# Minibinder mutations against Armadillo repeat-containing protein 8

The target is Armadillo repeat-containing protein 8 from Alexandrium monilatum.

Target sequence: MRSCEAGPRRSVAQAGGIAAVLGGMRAVPEDPVVQEAGCLALRNLSCSKENRKAADELNSDYEILQCMWMHAGSAALQETALDALLVLSLPPEQMAETSALELALHAAELHRVEGLHAKVCRLIMHLGKGGKPARAQLADLAAEDFLRRAERAFPESSQVRDAAESARRVLA

Starting binder sequence: SELLEELEEYAEEALDLLENDEVNDPDDLKEIRERAKEIIKILNEMAKESDDPTIKKVAIIAFNVVKMINQKLA

Co-folded model of the target and the binder:
């Protein structure tokens, strides 16, 4: 039983759901079906502020990144994992300290998938809201070139166009 | 490869030190964490050109090192 203010009690209760998902993912890292389901669950649970706090405390970001690293060949998993990372709402500088952008760009190189490319554009936009270190990473990895490549790959996609335009506005 | 063997040795030693609570100074923990992140980047490039199963093994270890250090520094 939680013994303190409502916050810690909610965090313990929500950490139970997050912890259970992470436990399942950690048990079978080689199983892309379990990993994708885990990323989807993390995304859905992290829609609440209390669950995002629990997710951060339990290293959900690095579990998702490991999942992306291990299963680069699964386009659906990459898109779901990237969506989960975006929902976590990590500060841009914290996101920049991870391999998230490198892994996201690699996924888009491997998979010509509209939703995935749009989500990479959204990650670029998020990092663009950060300070000098986050923006330096964007330059180092040629993120603005990706925005153009995504639009060329999906010229009919309003989803990609809107995400790329929003990212460019932030980077301006 | 010789580089992969060096990365594996470092990652395994780091994990062992963490599991046995043999490193606790925050500056040392931060240094190990940054090295583990660098290892992950190197392994990502190696994975583009090699199917050596050791690459995935070392990557899992390096990810665990980062996660453990994040927990300790929290």
């Amino acid at each position: 039983m939680r013994s303190c203010e409502a916050g810690p009690r909610r965090s313990v209760a929500q950490a139970g759901g997050i912890a259970a998902v992470l436990g399942g993912m950690r048990a079978v890292p080689e199983d892309p079906v379990v990993q994708e389901a885990g990323c989807l669950a993390l995304r859905n649970l992290s829609c609440s502020k209390e669950n995002r706090k629990a997710a951060d405390e339990l290293n959900s970001d690095y579990e998702i990144l490991q999942c992306m690293w291990m299963h680069a060949g699964s386009a659906a998993l990459q898109e779901t994992a990237l969506d989960a990372l975006l929902v976590l709402s990590l500060p841009p500088e914290q996101m920049a300290e991870t391999s998230a952008l490198e892994l996201a760009l690699h996924a888009a190189e491997l998979h010509r998938v509209e939703g995935l490319h749009a989500k990479v554009c959204r990650l670029i936009m998020h990092l663009g809201k950060g300070g000098k270190p986050a923006r330096a990473q964007l330059a180092d990895l040629a993120a603005e070139d990706f925005l153009r490549r995504a639009e060329r790959a999906f010229p009919e996609s309003s989803q990609v166009r809107d995400a790329a335009e929003s990212a460019r506005r932030v980077l301006a | 490869s010789e580089l992969l063997e060096e990365l594996e040795e470092y990652a395994e030693e780091a994990l062992d030190l963490l599991e046995n609570d043999e490193v606790n100074d925050p500056d040392d923990l931060k240094e190990i964490r940054e090295r583990a992140k660098e290892i992950i980047k190197i392994l990502n490039e190696m994975a583009k050109e090699s199917d050596d199963p050791t690459i995935k093994k070392v990557a899992i270890i390096a990810f665990n090192v980062v996660k453990m250090i994040n927990q300790k520094l929290a």

All structures and outcomes here come from computational predictions, and no affinity has been measured.

## Design 1: K41E, F63A, N64D, N70T

In the starting binder, K41 on helix 2 rests against target E102. On helix 3, F63 lies across target Y62, L65, Q66 and W69, N64 grazes target Q66, and N70 hydrogen-bonds to target N59.

The design is predicted to bind far worse and cannot be placed reliably on the target. Losing the phenyl ring and putting an acid beside target E102 are both plausible causes.

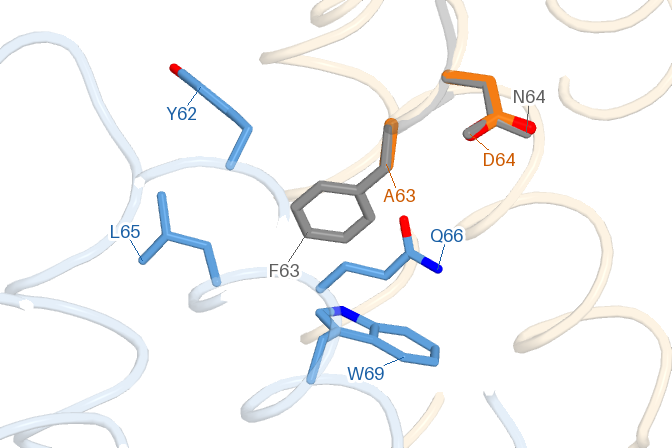
F63A and N64D overlaid on the earlier pose near target Y62, L65, Q66 and W69, with old side chains gray, new ones orange and target residues blue. Only one of the repeated predictions is pictured each time, with dashes for its possible hydrogen bonds; some don't hold up in repeat predictions, and the text doesn't count them.

## Design 2: I60V, K67Q

Binder I60 touches target M70. Binder K67 forms a salt bridge with target E63, hydrogen-bonds to target Q66 and contacts target N59 and Y62, though it also lies near the like charge of target R26.

The predicted effect is strongly negative, and no dependable pose emerges. Valine shortens a nonpolar contact and glutamine cannot form the salt bridge, so either may contribute.

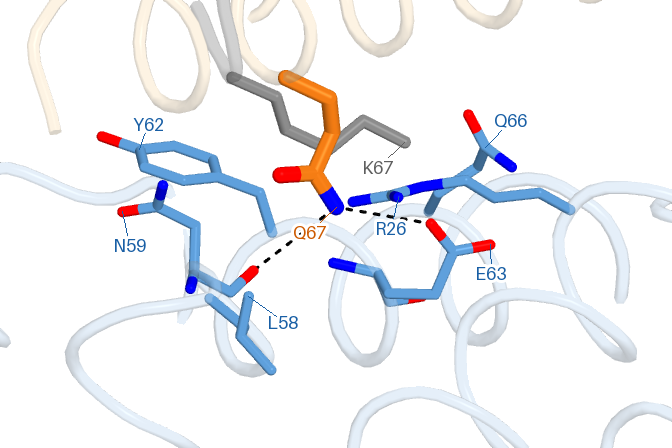
K67Q among target R26, N59, Y62, E63 and Q66.

## Design 3: K67L

Leucine alone replaces binder K67, the partner of target E63 and Q66.

This is predicted to destabilize the complex severely, leaving the binder's position uncertain. The starting interface probably depends on the lysine's polar contacts, which leucine cannot make.

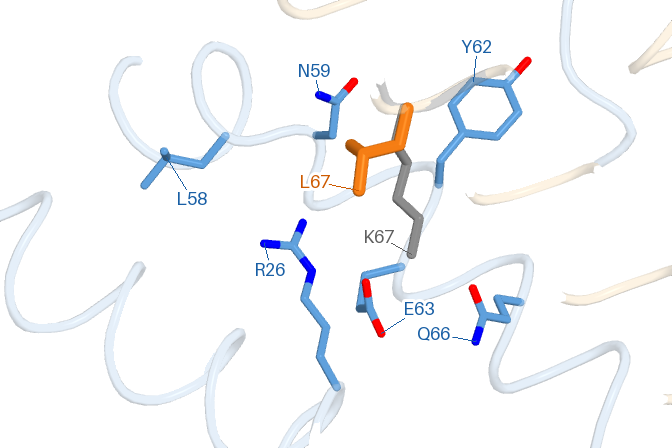
K67L overlaid on the earlier pose beside target N59, Y62, E63 and Q66.

## Design 4: L43K

Binder L43, on helix 2, only brushes target W69.

The mutation is predicted to impair binding. The binder adopts a different pose, with K43 forming a salt bridge to target E102 and a hydrogen bond to the target T98 backbone. These attractive contacts apparently do not compensate for leaving the original arrangement.

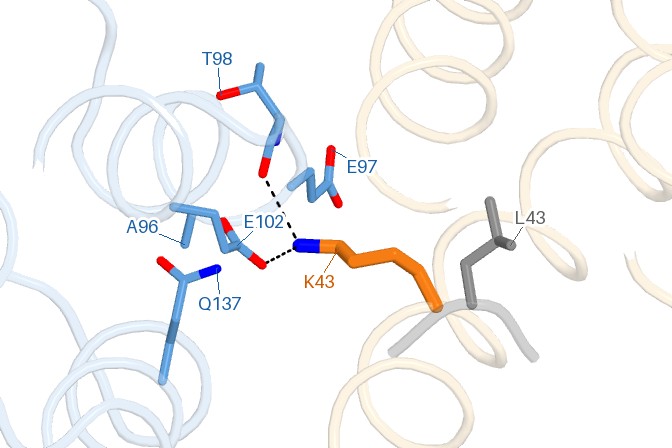
L43K near target E97, T98 and E102, with the earlier binder superimposed on the variant's pose.

## Design 5: K56Y

Binder K56, on helix 3, lies against target W69 and M70.

With tyrosine here, the design is predicted to bind worse. The pose changes, and Y56 meets target L40, A41 and N44, hydrogen-bonding to the last. A rigid ring may fit the original site less well than a flexible chain.

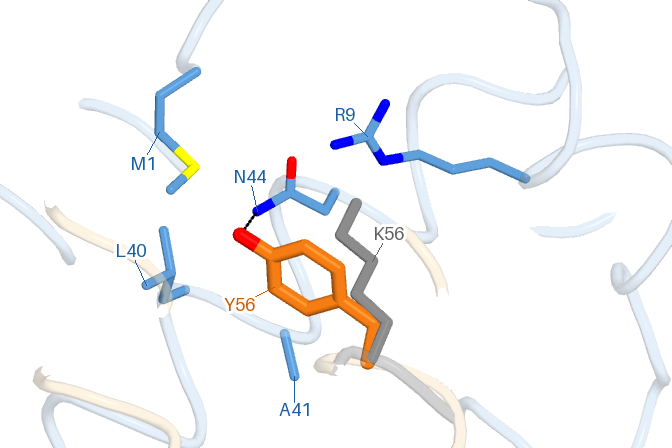
K56Y near target L40, A41 and N44, with the earlier binder superimposed on the variant's pose.

## Design 6: A47K

Binder A47, on helix 2, sets its methyl group against target W69.

The mutation is predicted to improve binding, and this design becomes the running best. K47 keeps the contact and adds a hydrogen bond to the W69 backbone. Binder L43 and N44 also settle against W69, while binder K37 bonds to the target E97 backbone. Lysine likely suits the site because its hydrocarbon stem can lie along the tryptophan while its amine reaches a carbonyl.

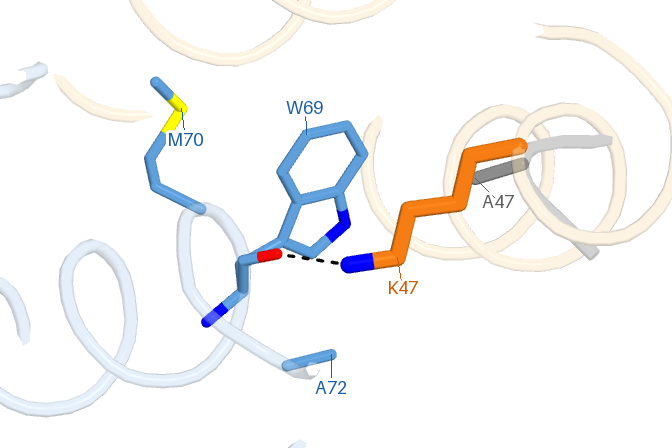
A47K beside target W69, M70 and A72.

## Design 7: L43F, N44D, I55L, Q71E

In the running best, binder L43, N44 and I55 all contact target W69. Binder Q71 skims target E57 and N59.

Together the mutations are predicted to be damaging. F43 and L55 scarcely reach W69, D44 touches both it and target L103, and E71 stays peripheral. Binder K37 also loses its bond to target E97. Looser packing around the tryptophan may explain the decline.

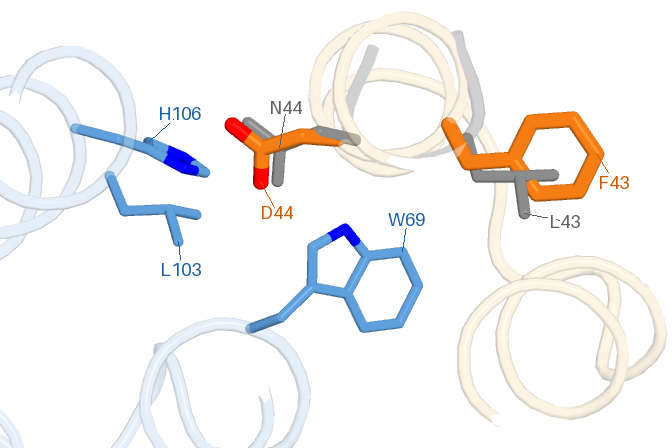
N44D and L43F near target W69, L103 and H106.

## Design 8: K37M, F63I

Binder K37, on helix 2, hydrogen-bonds to the target E97 backbone, and binder F63 covers the patch from target Y62 to W69.

The pair is predicted to impair binding greatly, with no trustworthy placement. Both replacements are hydrophobic, but methionine cannot donate the hydrogen bond and isoleucine lacks a broad, flat face. Either loss could matter.

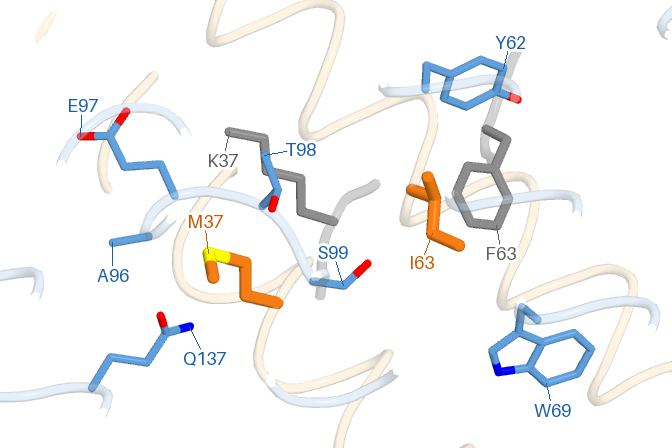
F63I and K37M with target Y62, W69, E97 and T98.

## Design 9: N44H, K56M

Binder N44 touches target W69, and binder K56 touches both W69 and target M70.

Predicted binding is far worse, and the docking is unresolved. Histidine may crowd the tryptophan and methionine removes a charge, but the contacts offer no firm explanation.

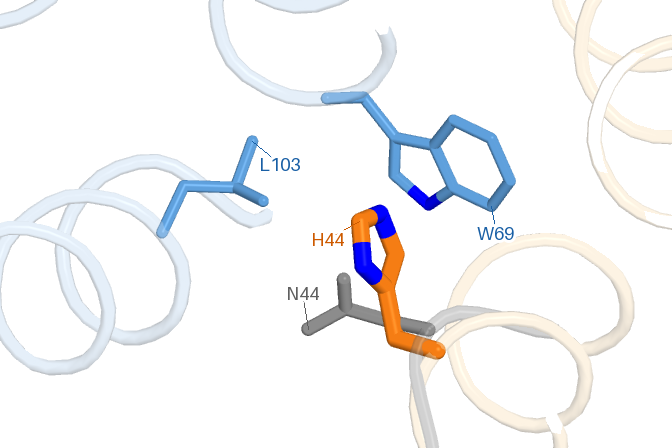
N44H overlaid on the earlier pose beside target W69 and L103.

## Design 10: K37Y, K41N, F63N, N64P

Binder K37 and K41 meet target E97 and E102 respectively. Binder F63 sits on the patch beside target W69, with binder N64 at its edge near target Q66.

The combination is predicted to be very damaging and yields no reliable pose. It removes two positive charges facing acidic residues, replaces the phenyl ring and puts a proline inside helix 3, any of which could be responsible.

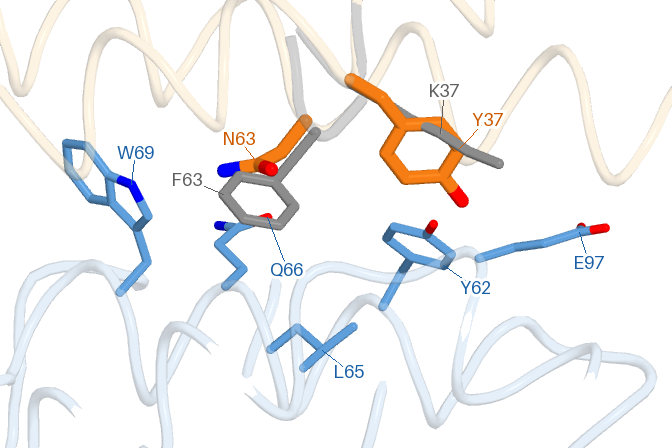
F63N and K37Y overlaid on the earlier pose near target Y62, L65, W69 and E97.

## Design 11: K48E, V66Q

Binder K48, on helix 2, leans on target H106. Binder V66, on helix 3, contacts target Y62.

The pair is predicted to stabilize the complex and joins A47K in the running best. E48 hydrogen-bonds to H106, and binder Q66 keeps the Y62 contact, although binder F63 loses it. Binder R33 gains a salt bridge to target E97, and binder K37 shifts its hydrogen bond from the backbone of E97 to that of target A96. A carboxylate is a natural partner for histidine, but the gain cannot be assigned to either mutation alone.

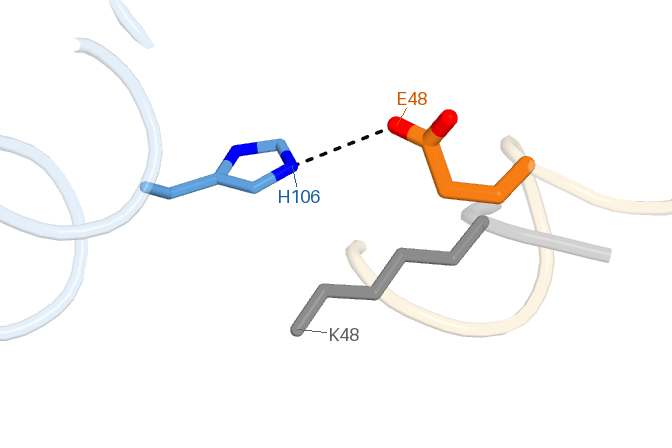
K48E beside target H106.

## Design 12: K41R, L43N, K56R, K67Q

Binder K41 now only grazes target E102. Binder L43 and K56 flank target W69, and binder K67 retains its polar contacts with target E63 and Q66.

The predicted effect is negative. R41 lies against E102, and R56 adds a salt bridge to target E30. However, N43 largely withdraws from W69, and binder Q67 gives up the E63 and Q66 contacts while bonding to target R26. The losses seem to outweigh the gains.

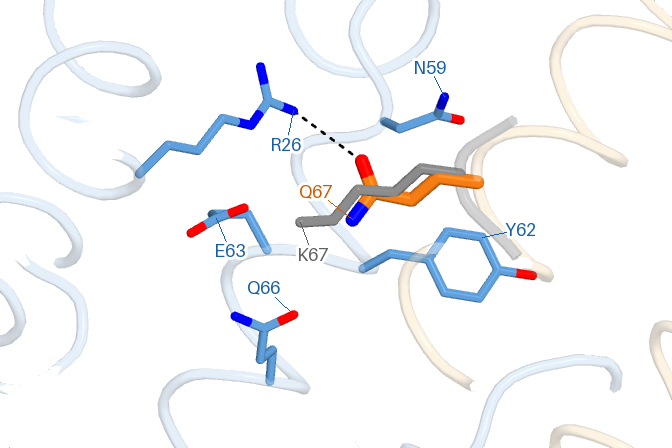
K67Q with target R26, N59, Y62, E63 and Q66.

## Design 13: R33K, L43E

Binder R33, on helix 2, pairs with target E97, and binder L43 rests on target W69.

The mutations are predicted to be tolerated, with essentially no change, and are not carried forward. K33 preserves the salt bridge, while E43 has little contact with W69. Binder K56 trades target M70 for a salt bridge to target E30. This suggests that either basic residue serves at position 33 and that the leucine contact is dispensable here.

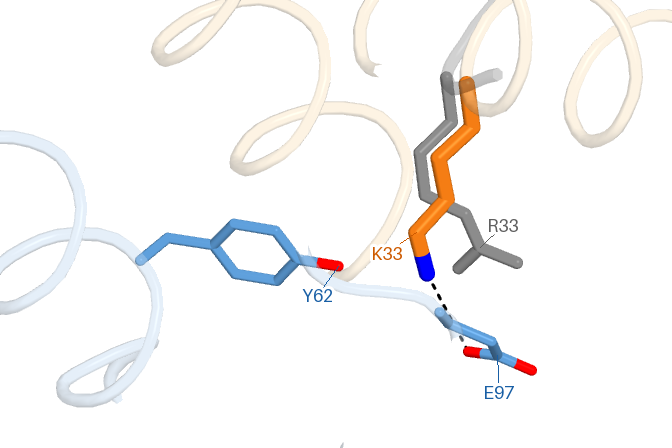
R33K near target Y62 and E97.

## Design 14: K37R

Binder K37 hydrogen-bonds to the backbone of target A96 and T98 and lies along target E97 and T98.

Predicted binding is about the same, so the running best keeps lysine. R37 lies along target T98 and S99 and forms a salt bridge with target E102. Exchanging backbone bonds for a charge pair appears to be an even trade.

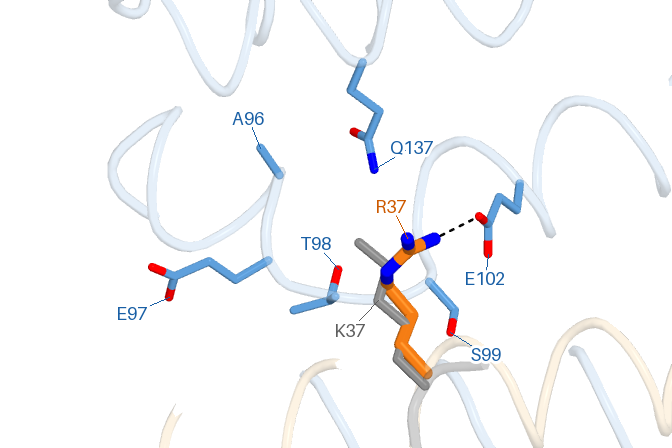
K37R beside target A96, E97, T98, S99 and E102.

## Design 15: F63S

Binder F63 contacts target L65, Q66 and W69.

Serine is predicted to destabilize the complex markedly. S63 hydrogen-bonds to target Q66, but the packing is gone. This isolated change suggests that a small polar group cannot replace the ring's nonpolar surface, consistent with the poor predictions for designs carrying alanine, isoleucine or asparagine here.

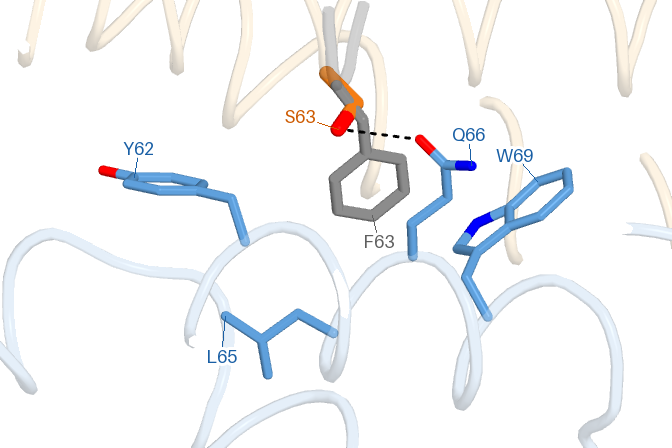
F63S with target Y62, L65, Q66 and W69.

## Design 16: K47G, I55V

Binder K47 touches target W69 and bonds to its backbone. Binder I55 touches the same tryptophan.

The design is predicted to bind much worse. V55 still reaches W69, but G47 makes no lasting contact, and binder I40 loses a backbone hydrogen bond to W69. Glycine, which also tends to weaken helices, is the likelier cause, though it is not tested alone.

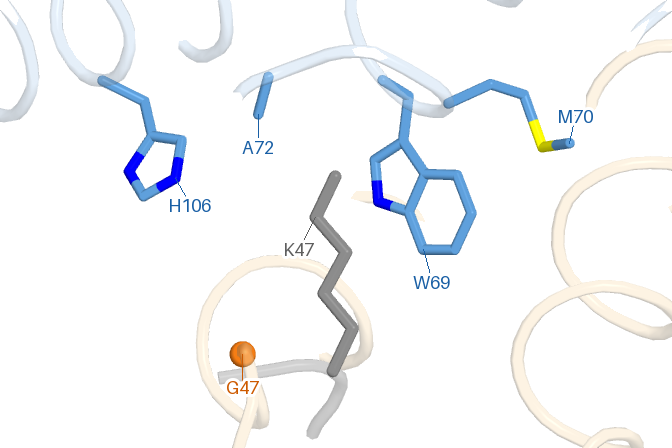
K47G near target W69, M70, A72 and H106.

## Design 17: K37R, N44A, K67L, N70R

Binder K37 holds the target backbone at A96 and T98, and binder N44 touches target W69. Binder K67 pairs with target E63 near target R26, while binder N70 bonds to target N59 and contacts target Y62.

The combination is predicted to be advantageous and becomes the running best. R70 keeps the N59 and Y62 contacts and adds a salt bridge to target D61. R37 pairs with target E102, A44 sits lightly at the interface, and L67 rests on N59 and Y62. Binder K47 moves its hydrogen bond to the target M70 backbone.

Alone, K37R is predicted to be neutral, and K67L very damaging in the starting binder. The new salt bridges and the mutations already adopted may make the lysine at position 67 expendable, with its removal also easing repulsion from R26. No single mutation can claim the gain.

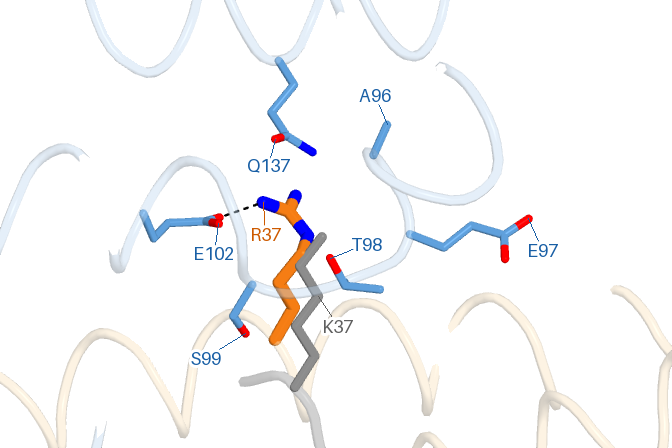
K37R with target E97, T98, S99 and E102.

## What the predictions favor

Design 17 is the best overall. It carries K37R, N44A, A47K, K48E, V66Q, K67L and N70R, has a confidently modelled interface, and is predicted to bind far better than the starting binder.

Final binder sequence: SELLEELEEYAEEALDLLENDEVNDPDDLKEIRERAREIIKILAEMKEESDDPTIKKVAIIAFNVQLMIRQKLA

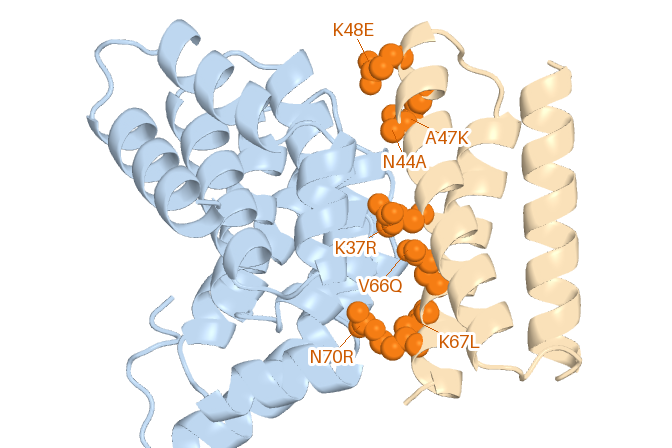
The whole final complex, with the target pale blue, the binder pale orange and side chains that differ from the start shown as orange spheres.

The predictions favor a binder that surrounds target W69. The clearest preferences are phenylalanine at binder position 63, covering target L65, Q66 and W69, and lysine at 47, combining packing with a backbone hydrogen bond. Binder I40, L43, I55, K56 and A59 complete the enclosure.

Around this core, the favored design matches the target's polar groups. Basic side chains at binder positions 33, 37, 56 and 70 meet target E97, E102, E30 and D61 respectively. Binder E48 bonds to target H106, and binder Q66 lies against target Y62 while bonding to the target E97 backbone.

The predictions argue against shrinking binder positions 47 or 63, and against the pose-shifting mutations L43K and K56Y. Position 67 depends on context: every design that replaces its lysine is predicted to bind worse except the one that also carries R37, A44 and R70, so leucine is best kept with those partners.